The target was a transposase family protein from Bacillales, possibly a single domain of it: MFLLRFFSSHVHDWRTRKVRDLSVLGKPLFLFVRVYRYRCHNCNEVFSQTFESISPNKHQTNRYREYLYEMCIGSTIQEVSRKEKIPYTTVERIFYSVAKEKEKEHLETLESVLENNESH

The starting design was a 71-residue minibinder: QLFDENGIFGGVPVDEEEIKNPNIYVMVLSLQPDDPQAFAYALSNRDIDVDLEGMTLEEVLDRLDEVRRAQ

Here is the predicted structure of the unmutated complex.
Amino acid sequence: MFLLRFFSSHVHDWRTRKVRDLSVLGKPLFLFVRVYRYRCHNCNEVFSQTFESISPNKHQTNRYREYLYEMCIGSTIQEVSRKEKIPYTTVERIFYSVAKEKEKEHLETLESVLENNESH
Amino acid sequence: QLFDENGIFGGVPVDEEEIKNPNIYVMVLSLQPDDPQAFAYALSNRDIDVDLEGMTLEEVLDRLDEVRRAQ
Repeated sequence: MFLLRFFSSHVHDWRTRKVRDLSVLGKPLFLFVRVYRYRCHNCNEVFSQTFESISPNKHQTNRYREYLYEMCIGSTIQEVSRKEKIPYTTVERIFYSVAKEKEKEHLETLESVLENNESH
Repeated sequence: QLFDENGIFGGVPVDEEEIKNPNIYVMVLSLQPDDPQAFAYALSNRDIDVDLEGMTLEEVLDRLDEVRRAQ
């Protein structure tokens, strides 16, 4: 658990991550999040601070990625790229990445339902 | 809109051009390295009225959703 290792560690370094979130008051919102890495006193290993709402190495919050996906469903990748001022290939990559995650979740849900029905 | 040029943690490397850009909002969020209940400090654009001291990133994002719904 991060908190337990945190009490046994100290700051090793930090980096700032620029992450786009949903617009506020009609303007794009960018979060500049300082992400710390810590060194554990007990095991001498370095570990990074993590967040539920932003995945490692992504430049958007998870909810903004979902938003882009939904916009593409109602329109086209090209239209979303133009409207959000994000390069076409970036929007395309996000769309297919989110679509793949949703397909995996759907298959896992279906598998759970089938297992429950089989037991009785 | 302008946001405090000193940054929340002082020395946070944020592009000054982006901070001064009137067409976007910028928030600088940092966790205190010596506090086990890490805090998010943010300087909001003056048009966004939120007190973010002591919040986690998830709480900040939830609060921004409240701001969006209120407009």

The site ran along a target strand, where Pro28, Phe30, Phe32 and Arg34 made backbone hydrogen bonds with the binder's first strand. The binder's second helix lay against target loops around Asp21 and Phe51 and reached target Arg63. All structures and changes in binding described here came from computation, not experiment.

Round 1, Leu29→Arg + Arg68→Met, was predicted to destabilize the complex severely. Binder Leu29, on the strand, had rested against target Leu31 and Val33, while Arg68, on the second helix, had formed a salt bridge with target Asp21 and hydrogen bonds to the adjoining backbone. The variant could not be placed reliably, but adding charge to a hydrophobic patch and removing a salt bridge were both plausible costs.

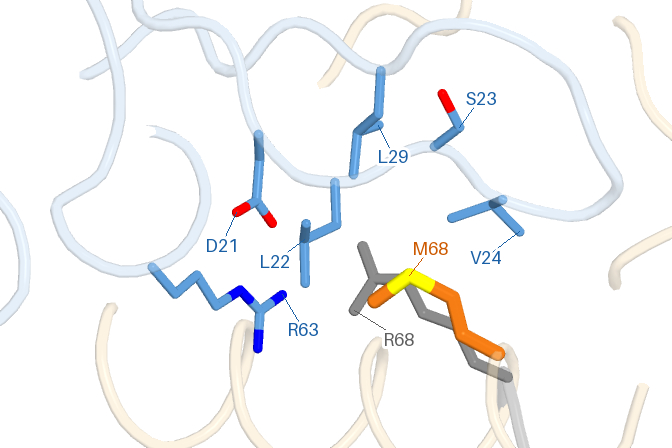
Arg68→Met, with the old side chain in gray, the new one in orange, and target residues including Asp21, Leu22 and Ser23 in blue. Throughout, dashed lines are the polar contacts of just the one model drawn; a bond that most other predictions lack is treated as absent in the text.

In round 2, Asn23→Asp + Val26→Asp, computed binding went down. Binder loop position 23 only grazed target Lys27 and Pro28 in either form. Strand position 26 still met target Phe32, but now with a carboxylate, probably a poorer partner for an aromatic ring than valine.

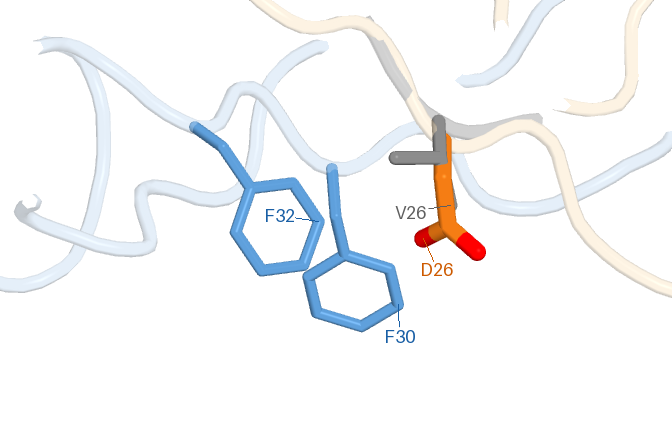
Val26→Asp beside target Phe30 and Phe32.

Round 3 tried Glu58→Leu + Arg68→His, and the predicted effect was strongly negative. On the binder's second helix, Glu58 had hydrogen-bonded to the backbone of target Glu52 and Ser53. No dependable arrangement emerged, but a leucine side chain cannot make those bonds, and histidine was probably too short and too weakly charged to replace arginine at target Asp21.

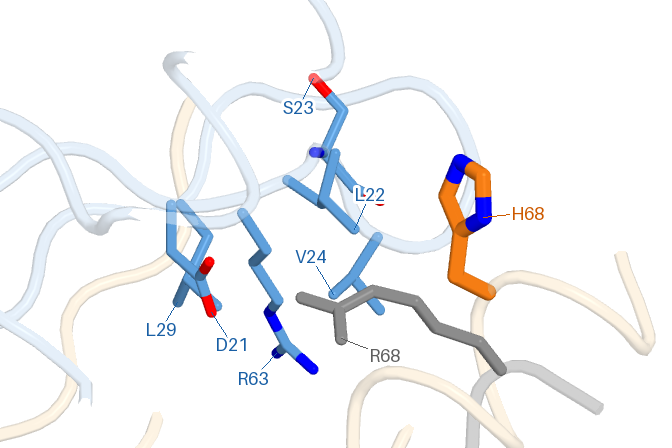
Arg68→His near target Asp21, Leu22, Ser23 and Arg63.

Leu57→His + Asp62→Leu, in round 4, was predicted to impair binding greatly. On the same helix, binder Leu57 had nestled against target Phe51 and Ile54, whereas Asp62 hardly reached target Arg63. The variant's placement was uncertain, though a polar ring at the hydrophobic contact seemed the likelier problem.

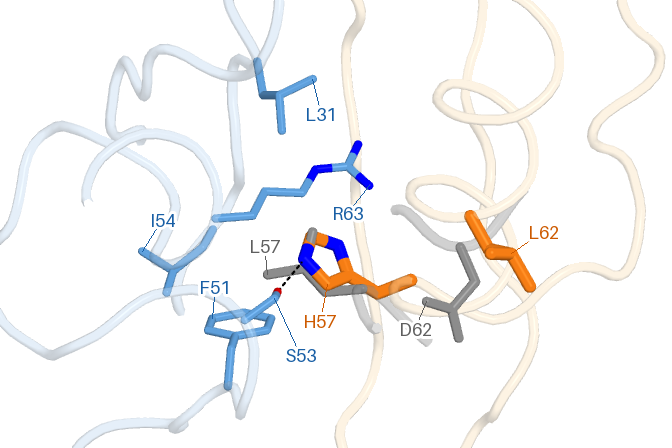
Leu57→His + Asp62→Leu with target Phe51, Ile54 and Arg63.

With Leu57→Gln + Leu61→Gly in round 5, computed binding fell steeply, and no trustworthy complex was obtained. Glutamine brought polarity to the position facing target Phe51 and Ile54. Glycine removed a side chain that had lain against target Arg63 and may also have loosened the binder's helix.

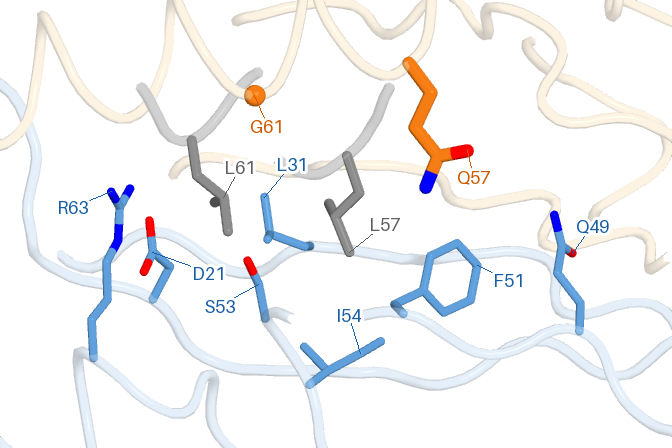
Leu57→Gln + Leu61→Gly, overlaid on the earlier design's pose, near target Phe51, Ile54 and Arg63.

Round 6, Met27→Ile + Met55→Leu, was predicted to improve binding and replaced the start as the best design so far. Binder Ile27 kept methionine's contacts with target Leu29 and Leu31 and its backbone bonds to target Phe30 and Phe32. Loop position 55 had no lasting target contact before or after, while binder Phe39 gained one with target Val33. Beta-branched isoleucine may have steadied the strand, but neither mutation was tested alone.

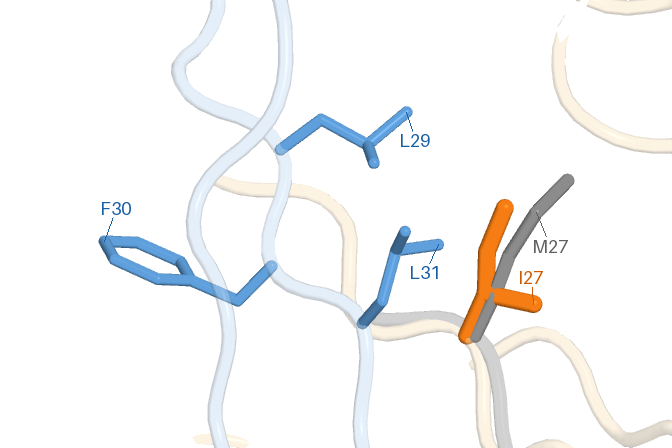
Met27→Ile alongside target Leu29, Phe30 and Leu31.

Round 7 added Leu31→Ser + Gln32→His, and computed binding rose sharply. In the loop after the strand, binder Leu31 had leaned on target Tyr36 and Gln49. Ser31 instead made a backbone hydrogen bond to that tyrosine, which the previously unengaged position 32 now brushed. Binder Pro33 also gained contacts with target Val11 and Tyr36, suggesting that the pair let the loop settle more closely. This became the best design so far, carrying all four mutations forward.

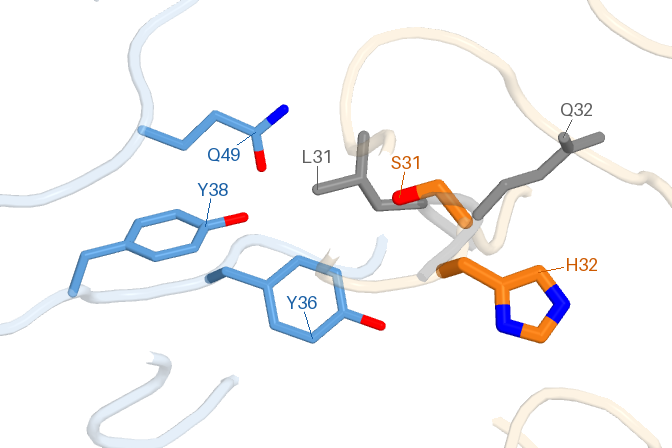
Leu31→Ser + Gln32→His with target Tyr36, Tyr38 and Gln49.

For round 8, Pro33→Arg + Glu58→Asp, the predicted effect was negative. Binder Arg33 still touched target Tyr36 but lost proline's contact with target Val11 and its backbone bond to target Tyr38. The shorter Asp58 kept a hydrogen bond to target Ser53 but not those to the target backbone. Either loss could have contributed.

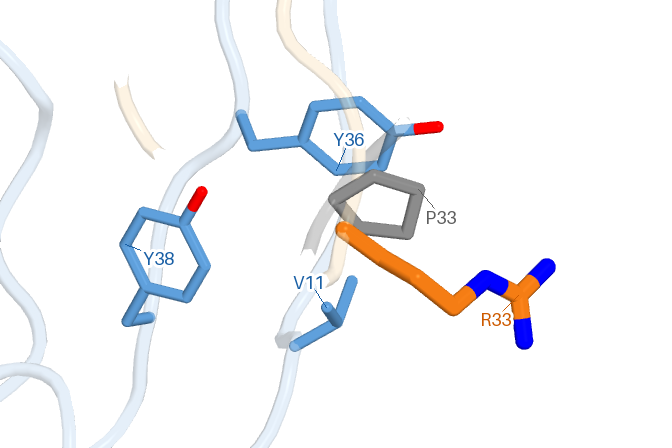
Pro33→Arg near target Val11, Tyr36 and Tyr38.

Val12→Thr + Ile24→Thr was predicted to destabilize the complex in round 9. Both lay in binder loops. Position 12 stayed against target Thr16, while position 24 kept target Phe30 but lost target Pro28. A smaller, more polar side chain probably covered that hydrophobic pair less well.

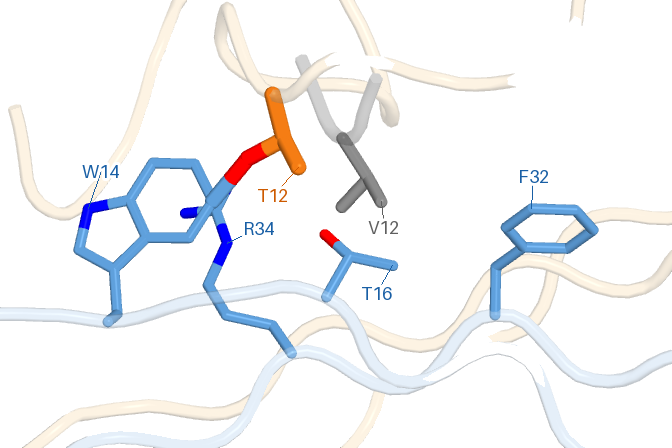
Val12→Thr among target Trp14, Thr16, Phe32 and Arg34.

In round 10, Pro22→Tyr + Ile27→Ala lowered computed binding drastically. Binder loop position 22 traded a backbone bond to target Lys27 for contacts with target Pro28 and Phe30. Ala27 lost isoleucine's hydrophobic contacts and backbone pairing, and the binder shifted on the target. Losing either the bulky strand residue or the rigid proline may have unseated it.

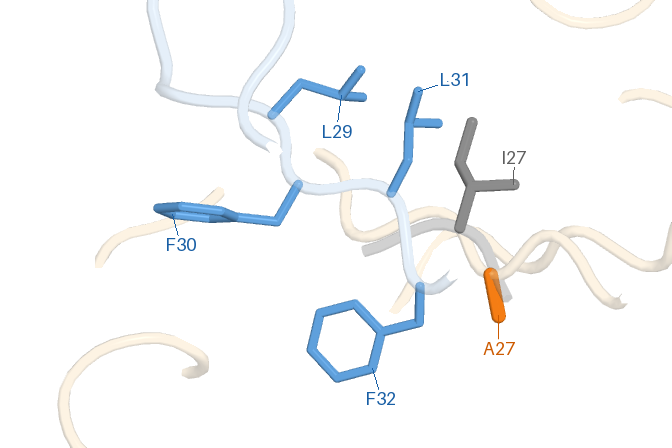
Ile27→Ala with target Leu29, Phe30, Leu31 and Phe32.

Round 11, Pro33→Glu + Glu58→Asp, left computed binding essentially unchanged and was not kept. Binder Glu33 preserved the contacts with target Val11 and Tyr36, making a backbone bond to Tyr36 in place of Tyr38. Asp58 behaved as in round 8. Since those two variants differed only at position 33, arginine was the less suitable residue, perhaps because it lost target Val11.

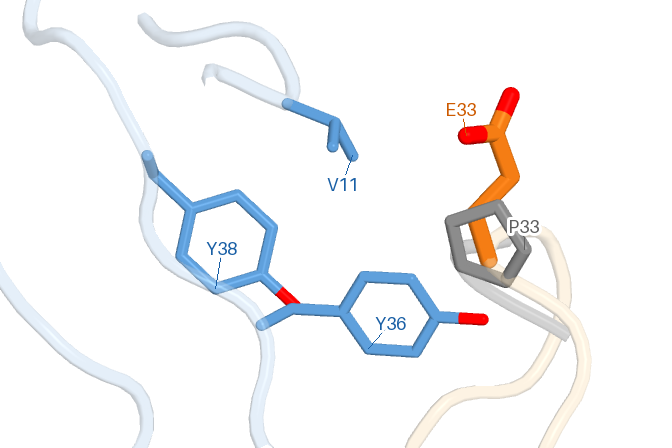
Pro33→Glu beside target Val11, Tyr36 and Tyr38.

Round 12 introduced Ile27→Leu + Ser31→Ala and was predicted to impair binding. Binder Leu27 kept the strand pairing and target Leu31 but lost target Leu29. Ala31 retained the backbone bond to target Tyr36, while binder Gly10 and Ser30 lost hydrogen bonds to target Arg34. Side-chain shape at position 27 may have mattered, although the alanine could have shared the blame.

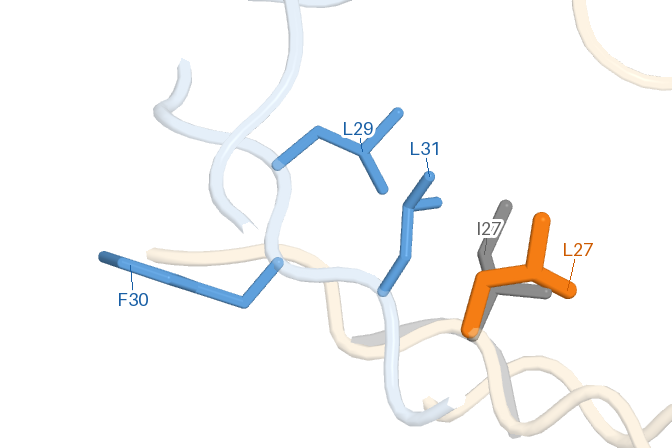
Ile27→Leu next to target Leu29, Phe30 and Leu31.

Tyr25→Leu + Leu57→Trp had a negative predicted effect in round 13. On the binder strand, Leu25 held the backbone bonds but no longer reached target Leu25. On the helix, Trp57 kept leucine's partners and added target Leu31, Val33 and a bond to the Glu52 backbone. Those gains did not explain the result; the lost tyrosine ring or crowding by tryptophan may have outweighed them.

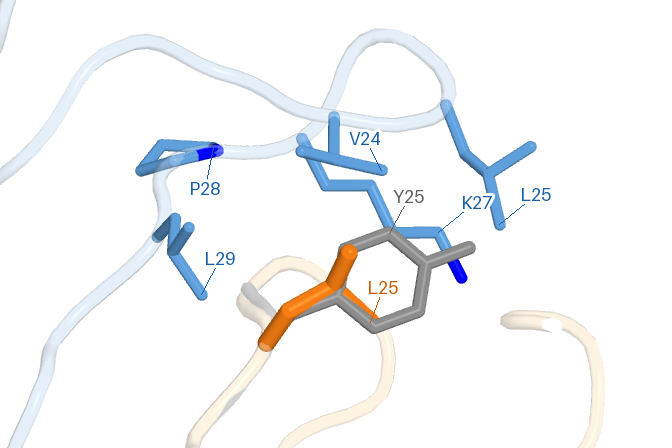
Tyr25→Leu with target Val24, Leu25, Lys27 and Leu29.

In round 14, Ile27→Trp + Ser31→Asn was predicted to destabilize the complex greatly. Binder Trp27 stayed paired with the target strand but lost target Leu31. Asn31 exchanged the bond to target Tyr36 for contact with target Phe51, and binder Pro33 lost target Val11 and Tyr38. An oversized strand residue, a displaced loop or both could have been responsible.

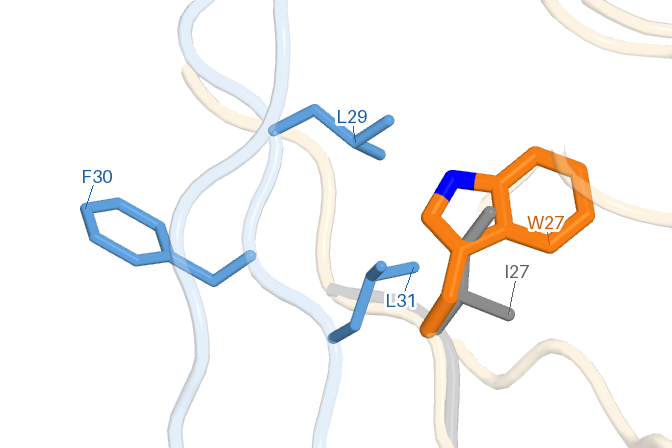
Ile27→Trp near target Leu29, Phe30 and Leu31.

Phe9→Tyr + Glu58→Asp, in round 15, made little predicted difference and was not retained. Binder loop position 9 went from skimming target Arg34 to having no persistent contact. Asp58 again bonded to target Ser53, here close to the like charge of target Glu52. As in round 11, glutamate's bonds to the target backbone appeared dispensable.

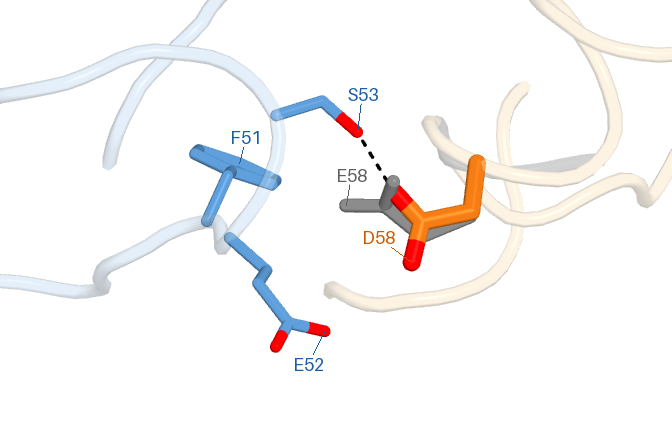
Glu58→Asp beside target Phe51, Glu52 and Ser53.

With Asn23→Glu + Leu29→Phe in round 16, computed binding declined. Binder position 23 remained peripheral. Phe29 kept the strand pairing and target Val33 and also reached target Phe51, but binder Ser30 and Ser31 lost their bonds to target Arg34 and Tyr36. The larger ring may have pushed its neighbors out of position.

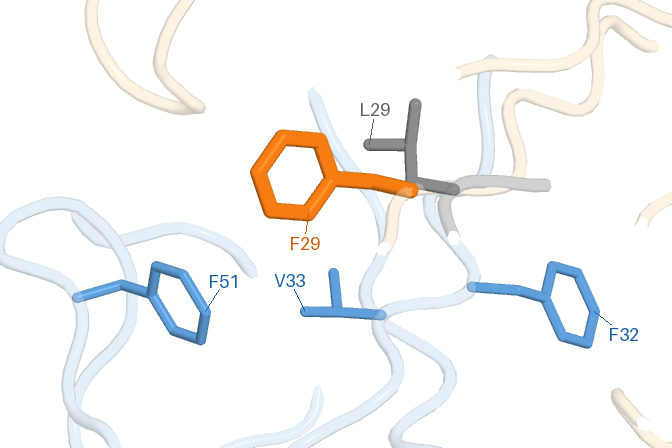
Leu29→Phe with target Phe32, Val33 and Phe51.

Round 17, Val26→Ala + Ser30→Ala, was predicted to impair binding severely. Both binder strand positions still touched the target, but Ala26 offered target Phe32 less hydrophobic surface, and Ala30 lay against target Arg34 without serine's hydrogen bond. Either change, or both, could have weakened the modelled interface.

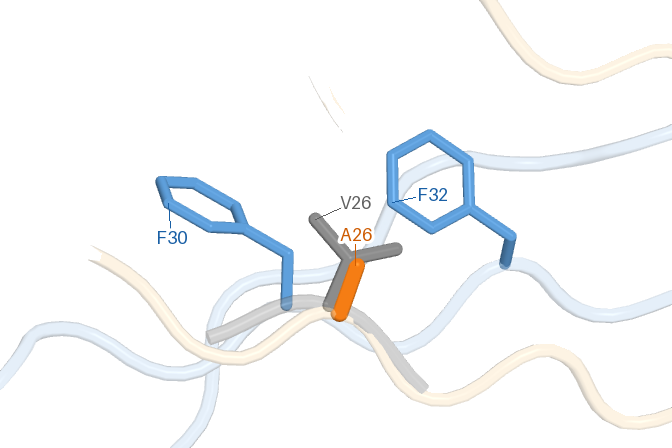
Val26→Ala next to target Phe30 and Phe32.

The best design overall came from round 7, carried Met27→Ile + Leu31→Ser + Gln32→His + Met55→Leu, and was predicted to bind far better than the start, with a confidently modelled interface: QLFDENGIFGGVPVDEEEIKNPNIYVIVLSSHPDDPQAFAYALSNRDIDVDLEGLTLEEVLDRLDEVRRAQ

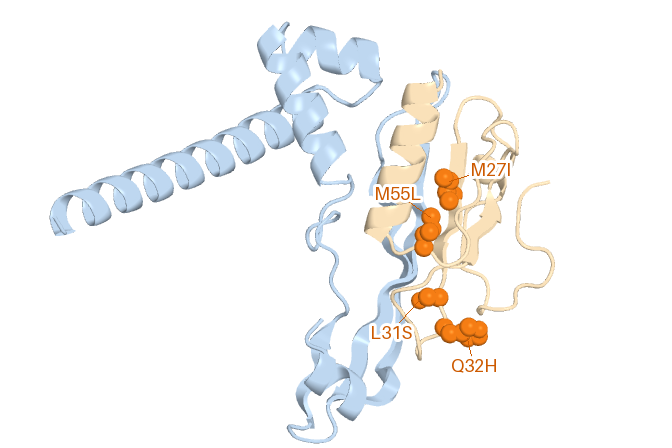
The whole final complex, with the target in pale blue, the binder in pale orange and the side chains that differ from the start as orange spheres.

The predictions favored a binder strand paired with target Pro28 through Arg34 and lined with closely fitting side chains. Because mutations came in pairs, most preferences at single positions remained inferences. On the binder, these were tyrosine at 25, isoleucine at 27 and leucine at 29 for the target's aliphatic residues, with hydrophobic residues at 24 and 26 over target Phe30 and Phe32. Serine at 30 supplied a bond to target Arg34, and Ser31 with His32, followed by proline or glutamate, suited the region around target Tyr36.

On the binder's second helix, the predictions favored leucines at 57 and 61, either acidic residue at 58 for target Ser53, and arginine at 68 for target Asp21. They disfavored designs that put polar or charged groups on the hydrophobic contacts, shrank the strand residues to alanine, placed large aromatics at 27 or 29, put arginine at 33, or gave up Arg68.